Q: The target is a cyclic-phosphate processing Receiver domain-containing protein from Listeria: MNIFIDDLRLAPEKYTHSFLTAESFLCWCEAHDYPTIELLSLDHDLGDEFMNGFELVKQLVELRMPVKRVQFHTDNMLGFKNMYYFLKNAAERGSLPTIESIEKRKIICIDGVESIAPYMVL

The starting nanobody, numbered sequentially like the target, is: EVQLVESGGGLVQPGGSLRLSCAASGFNFRKRSMSWVRQAPGKGLEWIGRIHAFGLTNYNPSLESLVTISRDNSKNTLYLQMNSLRAEDTATYYCARPGRSSGSGIGGLAYWGQGTTVTVSS

Predicted structure:
Amino acid sequence: MNIFIDDLRLAPEKYTHSFLTAESFLCWCEAHDYPTIELLSLDHDLGDEFMNGFELVKQLVELRMPVKRVQFHTDNMLGFKNMYYFLKNAAERGSLPTIESIEKRKIICIDGVESIAPYMVL
Amino acid sequence: EVQLVESGGGLVQPGGSLRLSCAASGFNFRKRSMSWVRQAPGKGLEWIGRIHAFGLTNYNPSLESLVTISRDNSKNTLYLQMNSLRAEDTATYYCARPGRSSGSGIGGLAYWGQGTTVTVSS
Repeated sequence: MNIFIDDLRLAPEKYTHSFLTAESFLCWCEAHDYPTIELLSLDHDLGDEFMNGFELVKQLVELRMPVKRVQFHTDNMLGFKNMYYFLKNAAERGSLPTIESIEKRKIICIDGVESIAPYMVL
Repeated sequence: EVQLVESGGGLVQPGGSLRLSCAASGFNFRKRSMSWVRQAPGKGLEWIGRIHAFGLTNYNPSLESLVTISRDNSKNTLYLQMNSLRAEDTATYYCARPGRSSGSGIGGLAYWGQGTTVTVSS
């Protein structure tokens, strides 16, 4: 299952679930007994009154979330760096039992609409 | 073999403070939300609040100014801090865990401790 977390953008069609907040995603995980997540794509800036992406990444590690692929689709490069290295270091310690990859994705604008760059088979 | 064991109850004067503990075993404590519930003598159950696995709390609005729920995931322990206690706070206090779904309130709570009694008396 492919999960998209962004407070403003709509999920591209390949995502099966989308959440406006990190908190709603985490509540969903508990309610479904922490299912394996094939792809998690998230932004750093999720609104001032909610968890940001870095706080969520810390929870992924604390909870030993069964996520295989993590992608960051944020324009916040400092936020991206913080999230990426925190998660990478945790993965190297075995704190993410199913982790396979951690990547950055670009945000593109097509016809005035911001979206995540399309997945392309290369 | 989920086990929840409350402690820290006793006699306290009006205006006093008390911290209750709940020792949890037999399940992955860090992945589950936890709740406090109380029952005054001759009364029904009253939900106090919940703490999510990720640390966010929700309280019964009528009690929010009087209580603080916290957890220590490294010790598998749930806490209830109570301040400015009144005679009406005399009750048996239970910690509880949801079954397969997590929500606010009492309805989804499947595992309960034996309770600890708090008596507020001058």

A: Every structure and binding effect here is computed, not measured.

Q: The first design changes binder arginine 30 to leucine and arginine 32 to glutamate, in CDR1. The start has no reliable pose, so their contacts are unknown. Does it gain or lose affinity?

A: It loses predicted affinity, and the start remains the current lead. With neither design reliably placed, contacts cannot explain why.

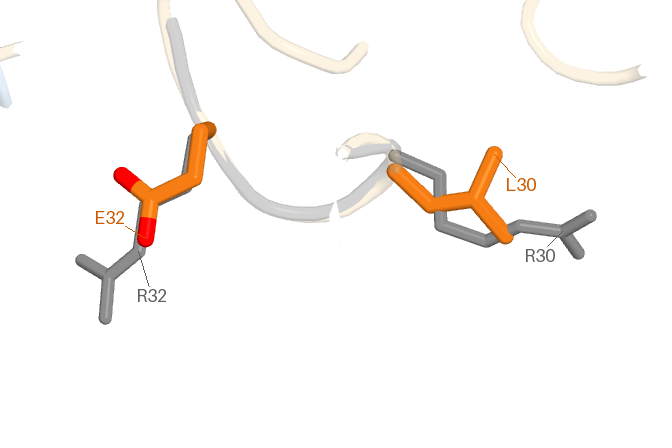
Arginine 30 to leucine and arginine 32 to glutamate, old side chains gray and new orange, with no target residue (otherwise blue) close enough to draw. Throughout, dashed lines are the polar contacts of just the one model drawn; some don't hold up in repeat predictions, and the text doesn't count them.

Q: Next come binder leucine 56 to lysine in CDR2 and serine 102 to leucine in CDR3, also without known contacts. Is this a stronger binder?

A: Yes, predicted stronger, and both edits carry forward. A pose emerges: binder Lys56 forms a salt bridge with target Glu23, and Leu102 rests against the target's helical Cys27 and Ala31. Charge pairing, hydrophobic packing or both could be responsible.

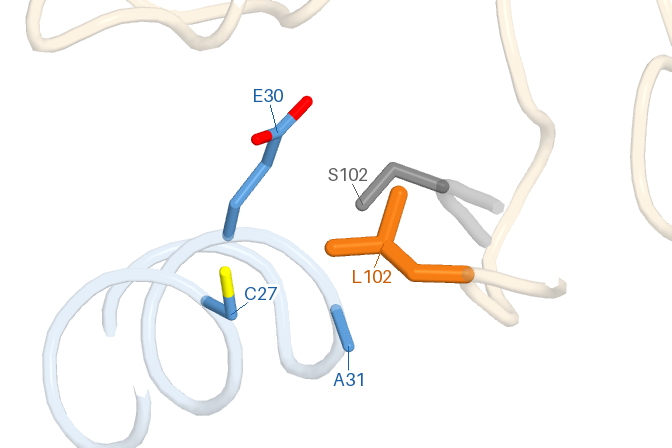
Serine 102 to leucine, with target Cys27, Glu30 and Ala31.

Q: Binder Arg30 pairs with target Glu62, Lys31 contacts target Tyr34 and Leu63, and Arg32 bonds to target Asp33 and Glu30. Would arginine 30 to methionine, lysine 31 to valine and arginine 32 to leucine, plus leucine 102 to valine, be a step backward?

A: Yes, modelled binding worsens sharply, leaving no dependable pose. Removing three positive charges beside acidic target residues is a likely cause.

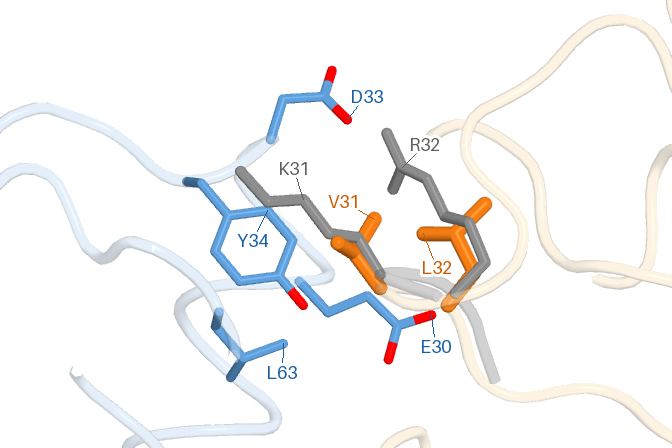
Lysine 31 to valine and arginine 32 to leucine, overlaid near target Glu30, Asp33, Tyr34 and Leu63.

Q: Quick check on binder arginine 30 to serine and serine 33 to tyrosine, whose old residues bond to target Glu62 and Glu30 respectively: gain, loss or wash?

A: A large predicted loss, with no trustworthy placement. Serine cannot keep the salt bridge, and tyrosine may be too bulky for Ser33's spot.

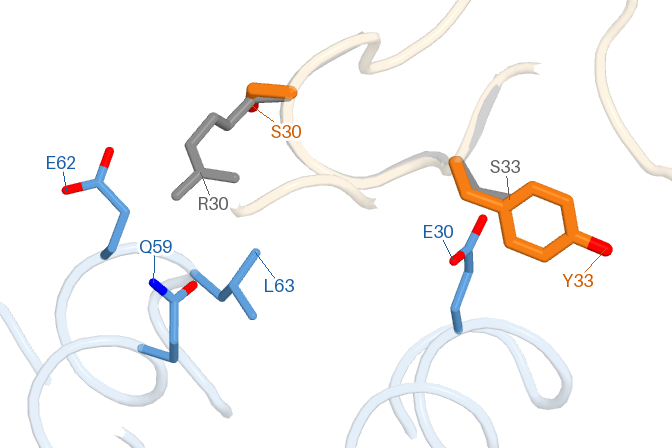
Arginine 30 to serine and serine 33 to tyrosine, overlaid near target Glu30 and Glu62.

Q: Binder Ser33 hydrogen-bonds to target Glu30, while Phe54 nestles among target Glu23, Leu26, Cys27, Met51 and Gln59. What do serine 33 to aspartate and phenylalanine 54 to methionine do to affinity?

A: Computed affinity falls steeply, and the pose becomes uncertain. Aspartate probably repels target Glu30, and methionine lacks the ring's broad packing face.

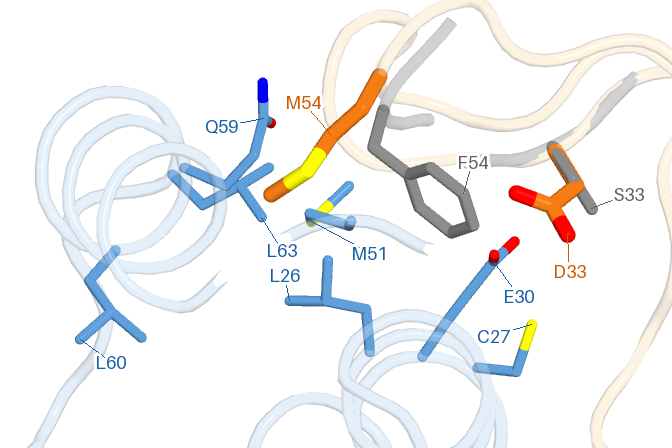
Serine 33 to aspartate and phenylalanine 54 to methionine, overlaid near target Leu26, Glu30 and Met51.

Q: Does binder lysine 31 to threonine, beside target Tyr34 and Leu63, with serine 33 to tyrosine, beside target Glu30, make a stronger binder?

A: No, it is predicted to be far weaker and lacks a settled pose. Tyr33 is again suspect, though threonine may also be too short for lysine's hydrogen bond to the target Leu63 backbone.

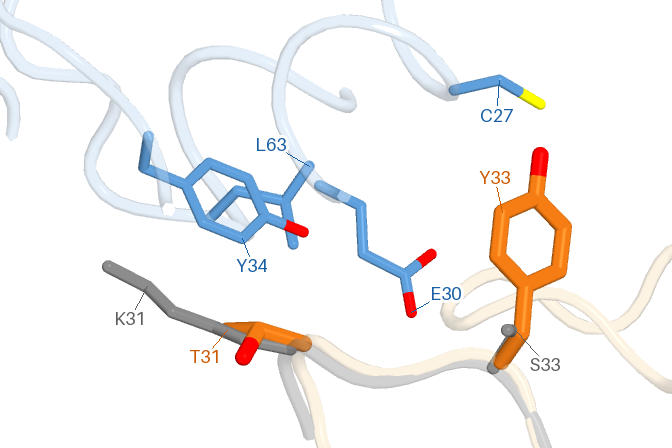
Lysine 31 to threonine and serine 33 to tyrosine, overlaid near target Glu30, Tyr34 and Leu63.

Q: Binder Lys31 lies against target Tyr34 and Leu63, while Ala53 only grazes target Glu30 and Tyr34. Would lysine 31 to valine with alanine 53 to histidine be a setback?

A: Yes, expected binding is much worse, with no clear placement. Valine gives up lysine's reach, and histidine may crowd a tight space.

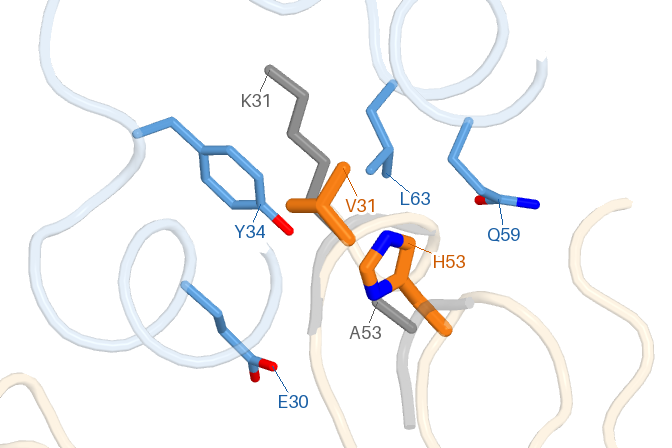
Lysine 31 to valine and alanine 53 to histidine, overlaid near target Glu30, Tyr34 and Leu63.

Q: Binder arginine 30 to tyrosine and arginine 32 to asparagine replace the salt-bridge partners of target Glu62 and Asp33. Gain, loss or wash?

A: A predicted wash, so the current lead stays. Tyr30 leans on target Leu63, and Asn32 brushes target Glu30. Binder Lys31 loses its hydrogen bond to target Leu63, and Phe54 its packing with target Met51. The new aromatic contact may compensate, so these salt bridges appear replaceable.

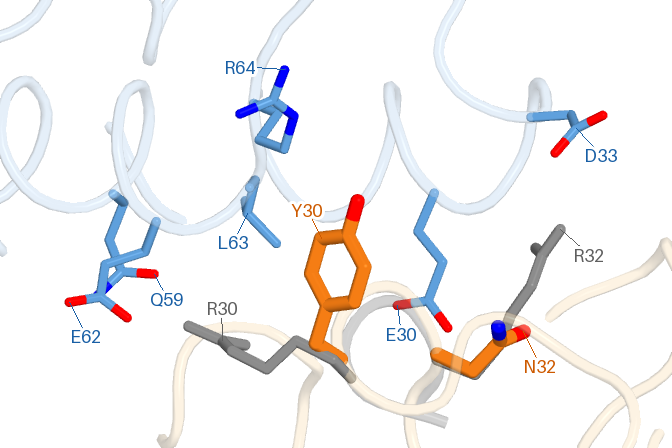
Arginine 30 to tyrosine and arginine 32 to asparagine, with target Glu30, Asp33, Glu62 and Leu63.

Q: Binder Phe54 covers the patch around target Leu26, and Leu102 meets target Cys27 and Ala31. Does affinity rise or fall with phenylalanine 54 to methionine and leucine 102 to histidine?

A: Predicted affinity falls greatly, and no convincing pose remains. Losing the ring and making position 102 more polar could both weaken hydrophobic packing.

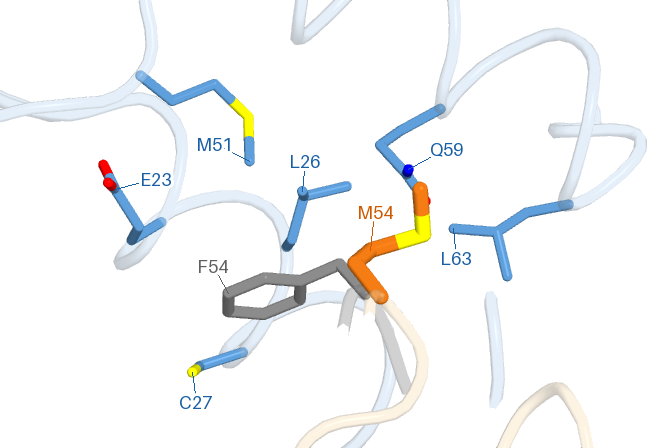
Phenylalanine 54 to methionine, overlaid near target Leu26, Cys27 and Met51.

Q: Binder Arg32 bonds to target Asp33 and Glu30, and Ala53 skims target Glu30 and Tyr34. Is binding stronger with arginine 32 to tyrosine and alanine 53 to tryptophan?

A: No, modelled binding is far weaker and the placement unreliable. Since an earlier design tolerates losing Arg32, tryptophan's bulk is the likelier cause, though neither edit is isolated.

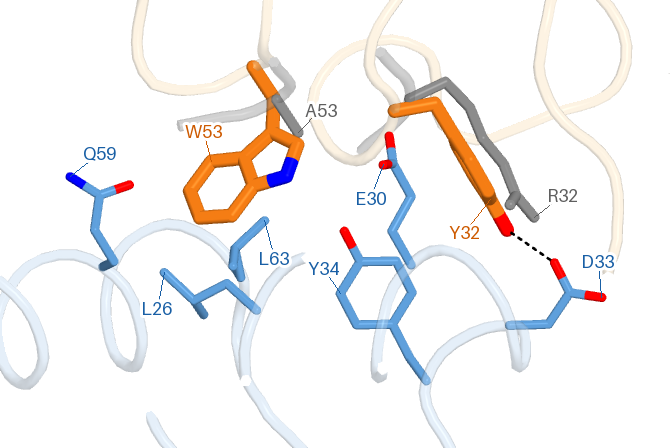
Arginine 32 to tyrosine and alanine 53 to tryptophan, with target Glu30, Asp33 and Tyr34.

Q: Binder Lys31 engages target Tyr34 and Leu63, while Arg100 just reaches target Ala31. Would lysine 31 to arginine with arginine 100 to glycine be a step backward?

A: No, a predicted step forward that becomes the current lead. Arg31 keeps the contacts with target Tyr34 and hydrogen-bonds to the backbones of both target Leu63 and Arg64. Gly100 hardly meets the target, and binder Arg32 loses its bond to target Glu30. Arginine's extra hydrogen-bond donors plausibly help, though glycine's flexibility may too.

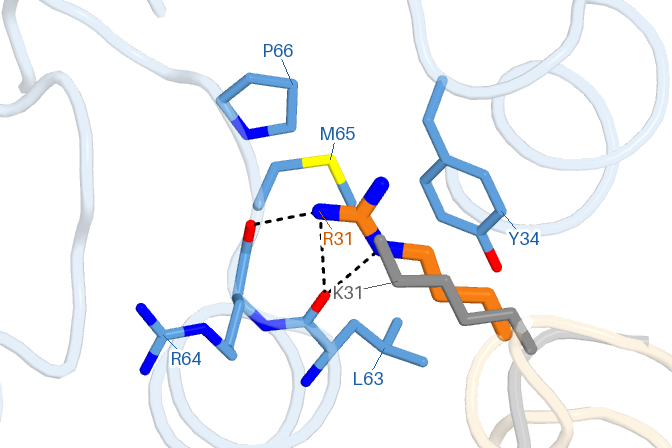
Lysine 31 to arginine, with target Tyr34, Leu63 and Arg64.

Q: Binder Ala53 now lightly touches target Glu30, Tyr34, Gln59 and Leu63, and Ser101 has no lasting contact. Alanine 53 to threonine with serine 101 to glutamate: gain, loss or wash?

A: A computed gain, and both edits are kept. Thr53 has the same light contacts, and Glu101 grazes target Ala31. Binder Arg32 regains its bond to the target Glu30 backbone, while Leu102 stops packing against target Ala31. Subtle loop repositioning might explain the gain.

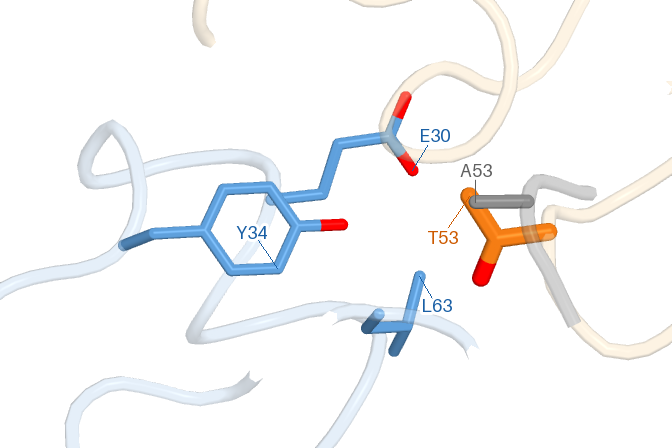
Alanine 53 to threonine, with target Glu30, Tyr34 and Leu63.

Q: Binder Phe54 still sits by target Leu26 and Cys27, and Gly100 brushes target Glu30 and Ala31. Is affinity gained or lost with phenylalanine 54 to tyrosine and glycine 100 to proline?

A: Predicted affinity is lost. Tyr54 keeps most of the patch, but it and binder Leu102 both stop packing against target Cys27, and Pro100 makes no stable contact. The added hydroxyl or a stiffer CDR3 may disturb the fit.

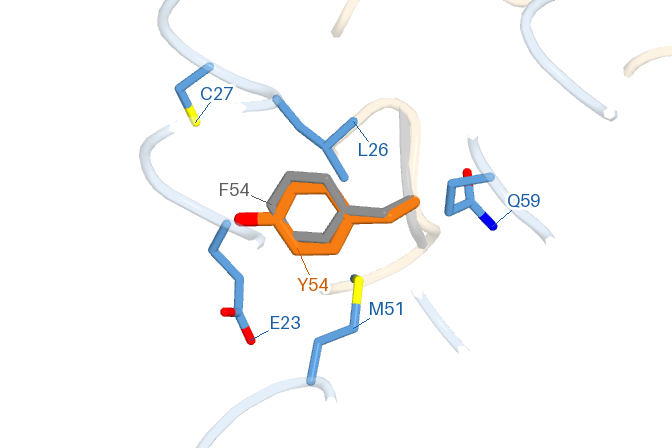
Phenylalanine 54 to tyrosine, with target Glu23, Leu26, Cys27, Met51 and Gln59.

Q: Consider binder histidine 52 to serine, threonine 53 to alanine, lysine 56 to leucine and glycine 107 to glutamate. His52 grazes target Cys27, Thr53 retains its light contacts, and neither Gly107 nor, by now, Lys56 holds the target. Is this binder stronger?

A: No, predicted weaker. Of the four, only Ala53 makes contact, faintly, with target Tyr34 and Leu63. Binder Arg32 again loses its bond to target Glu30, suggesting that Thr53 helps support it.

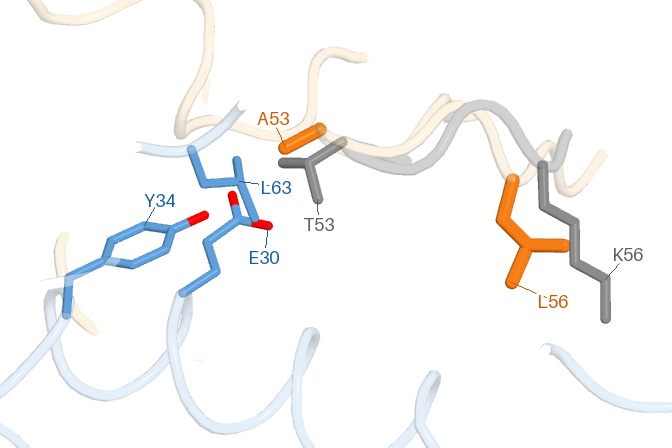
Threonine 53 to alanine and lysine 56 to leucine, with target Glu30, Tyr34 and Leu63.

Q: Take binder histidine 52 to methionine, lysine 56 to leucine, asparagine 58 to aspartate and serine 104 to proline. Only His52 touches the target, lightly at Cys27. A step backward?

A: No, a predicted step forward, making this the current lead. Met52 likewise skims target Cys27 and the others make no persistent contact, so contacts do not explain the gain.

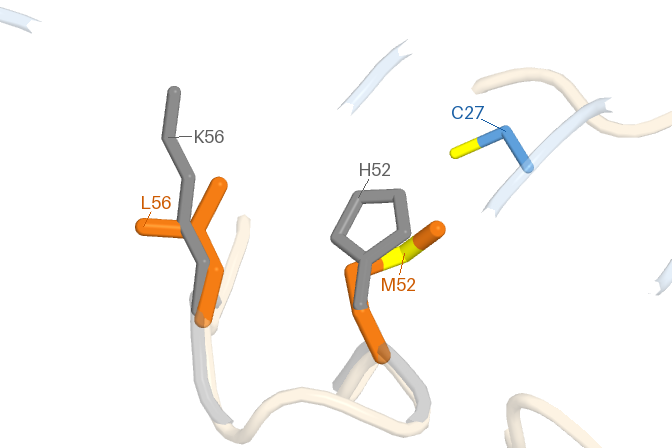
Histidine 52 to methionine and lysine 56 to leucine, with target Cys27.

Q: Which design is best overall?

A: That last one, predicted to bind far better than the start, with moderate confidence in its interface: EVQLVESGGGLVQPGGSLRLSCAASGFNFRRRSMSWVRQAPGKGLEWIGRIMTFGLTDYNPSLESLVTISRDNSKNTLYLQMNSLRAEDTATYYCARPGGELGPGIGGLAYWGQGTTVTVSS

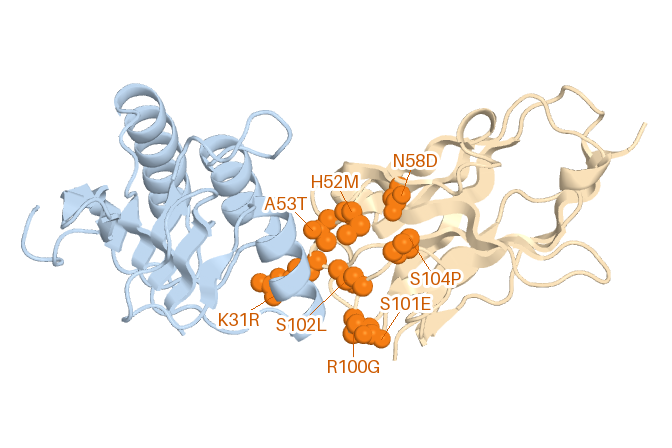
The final complex, target pale blue and binder pale orange, with side chains that differ from the start as orange spheres.

Q: What does this target want from a binder?

A: The predictions favor a positive, hydrogen-bonding CDR1: Arg30 for target Glu62, Arg31 for target Tyr34 and the Leu63 and Arg64 backbones, Arg32 for target Asp33, and a small Ser33 for target Glu30. Binder Tyr30 with Asn32 is tolerated in an earlier lead. They also favor hydrophobic packing from binder Phe54 around target Leu26, Cys27 and Met51, and from binder Leu102 on target Cys27 and Glu30, with a modestly sized threonine at binder position 53.

Because edits come in groups, individual blame is uncertain. Still, the predictions argue against stripping CDR1 of its positive charge, shortening binder residue 31, putting bulk or negative charge at 33, placing large rings at 53, or replacing Phe54 or Leu102.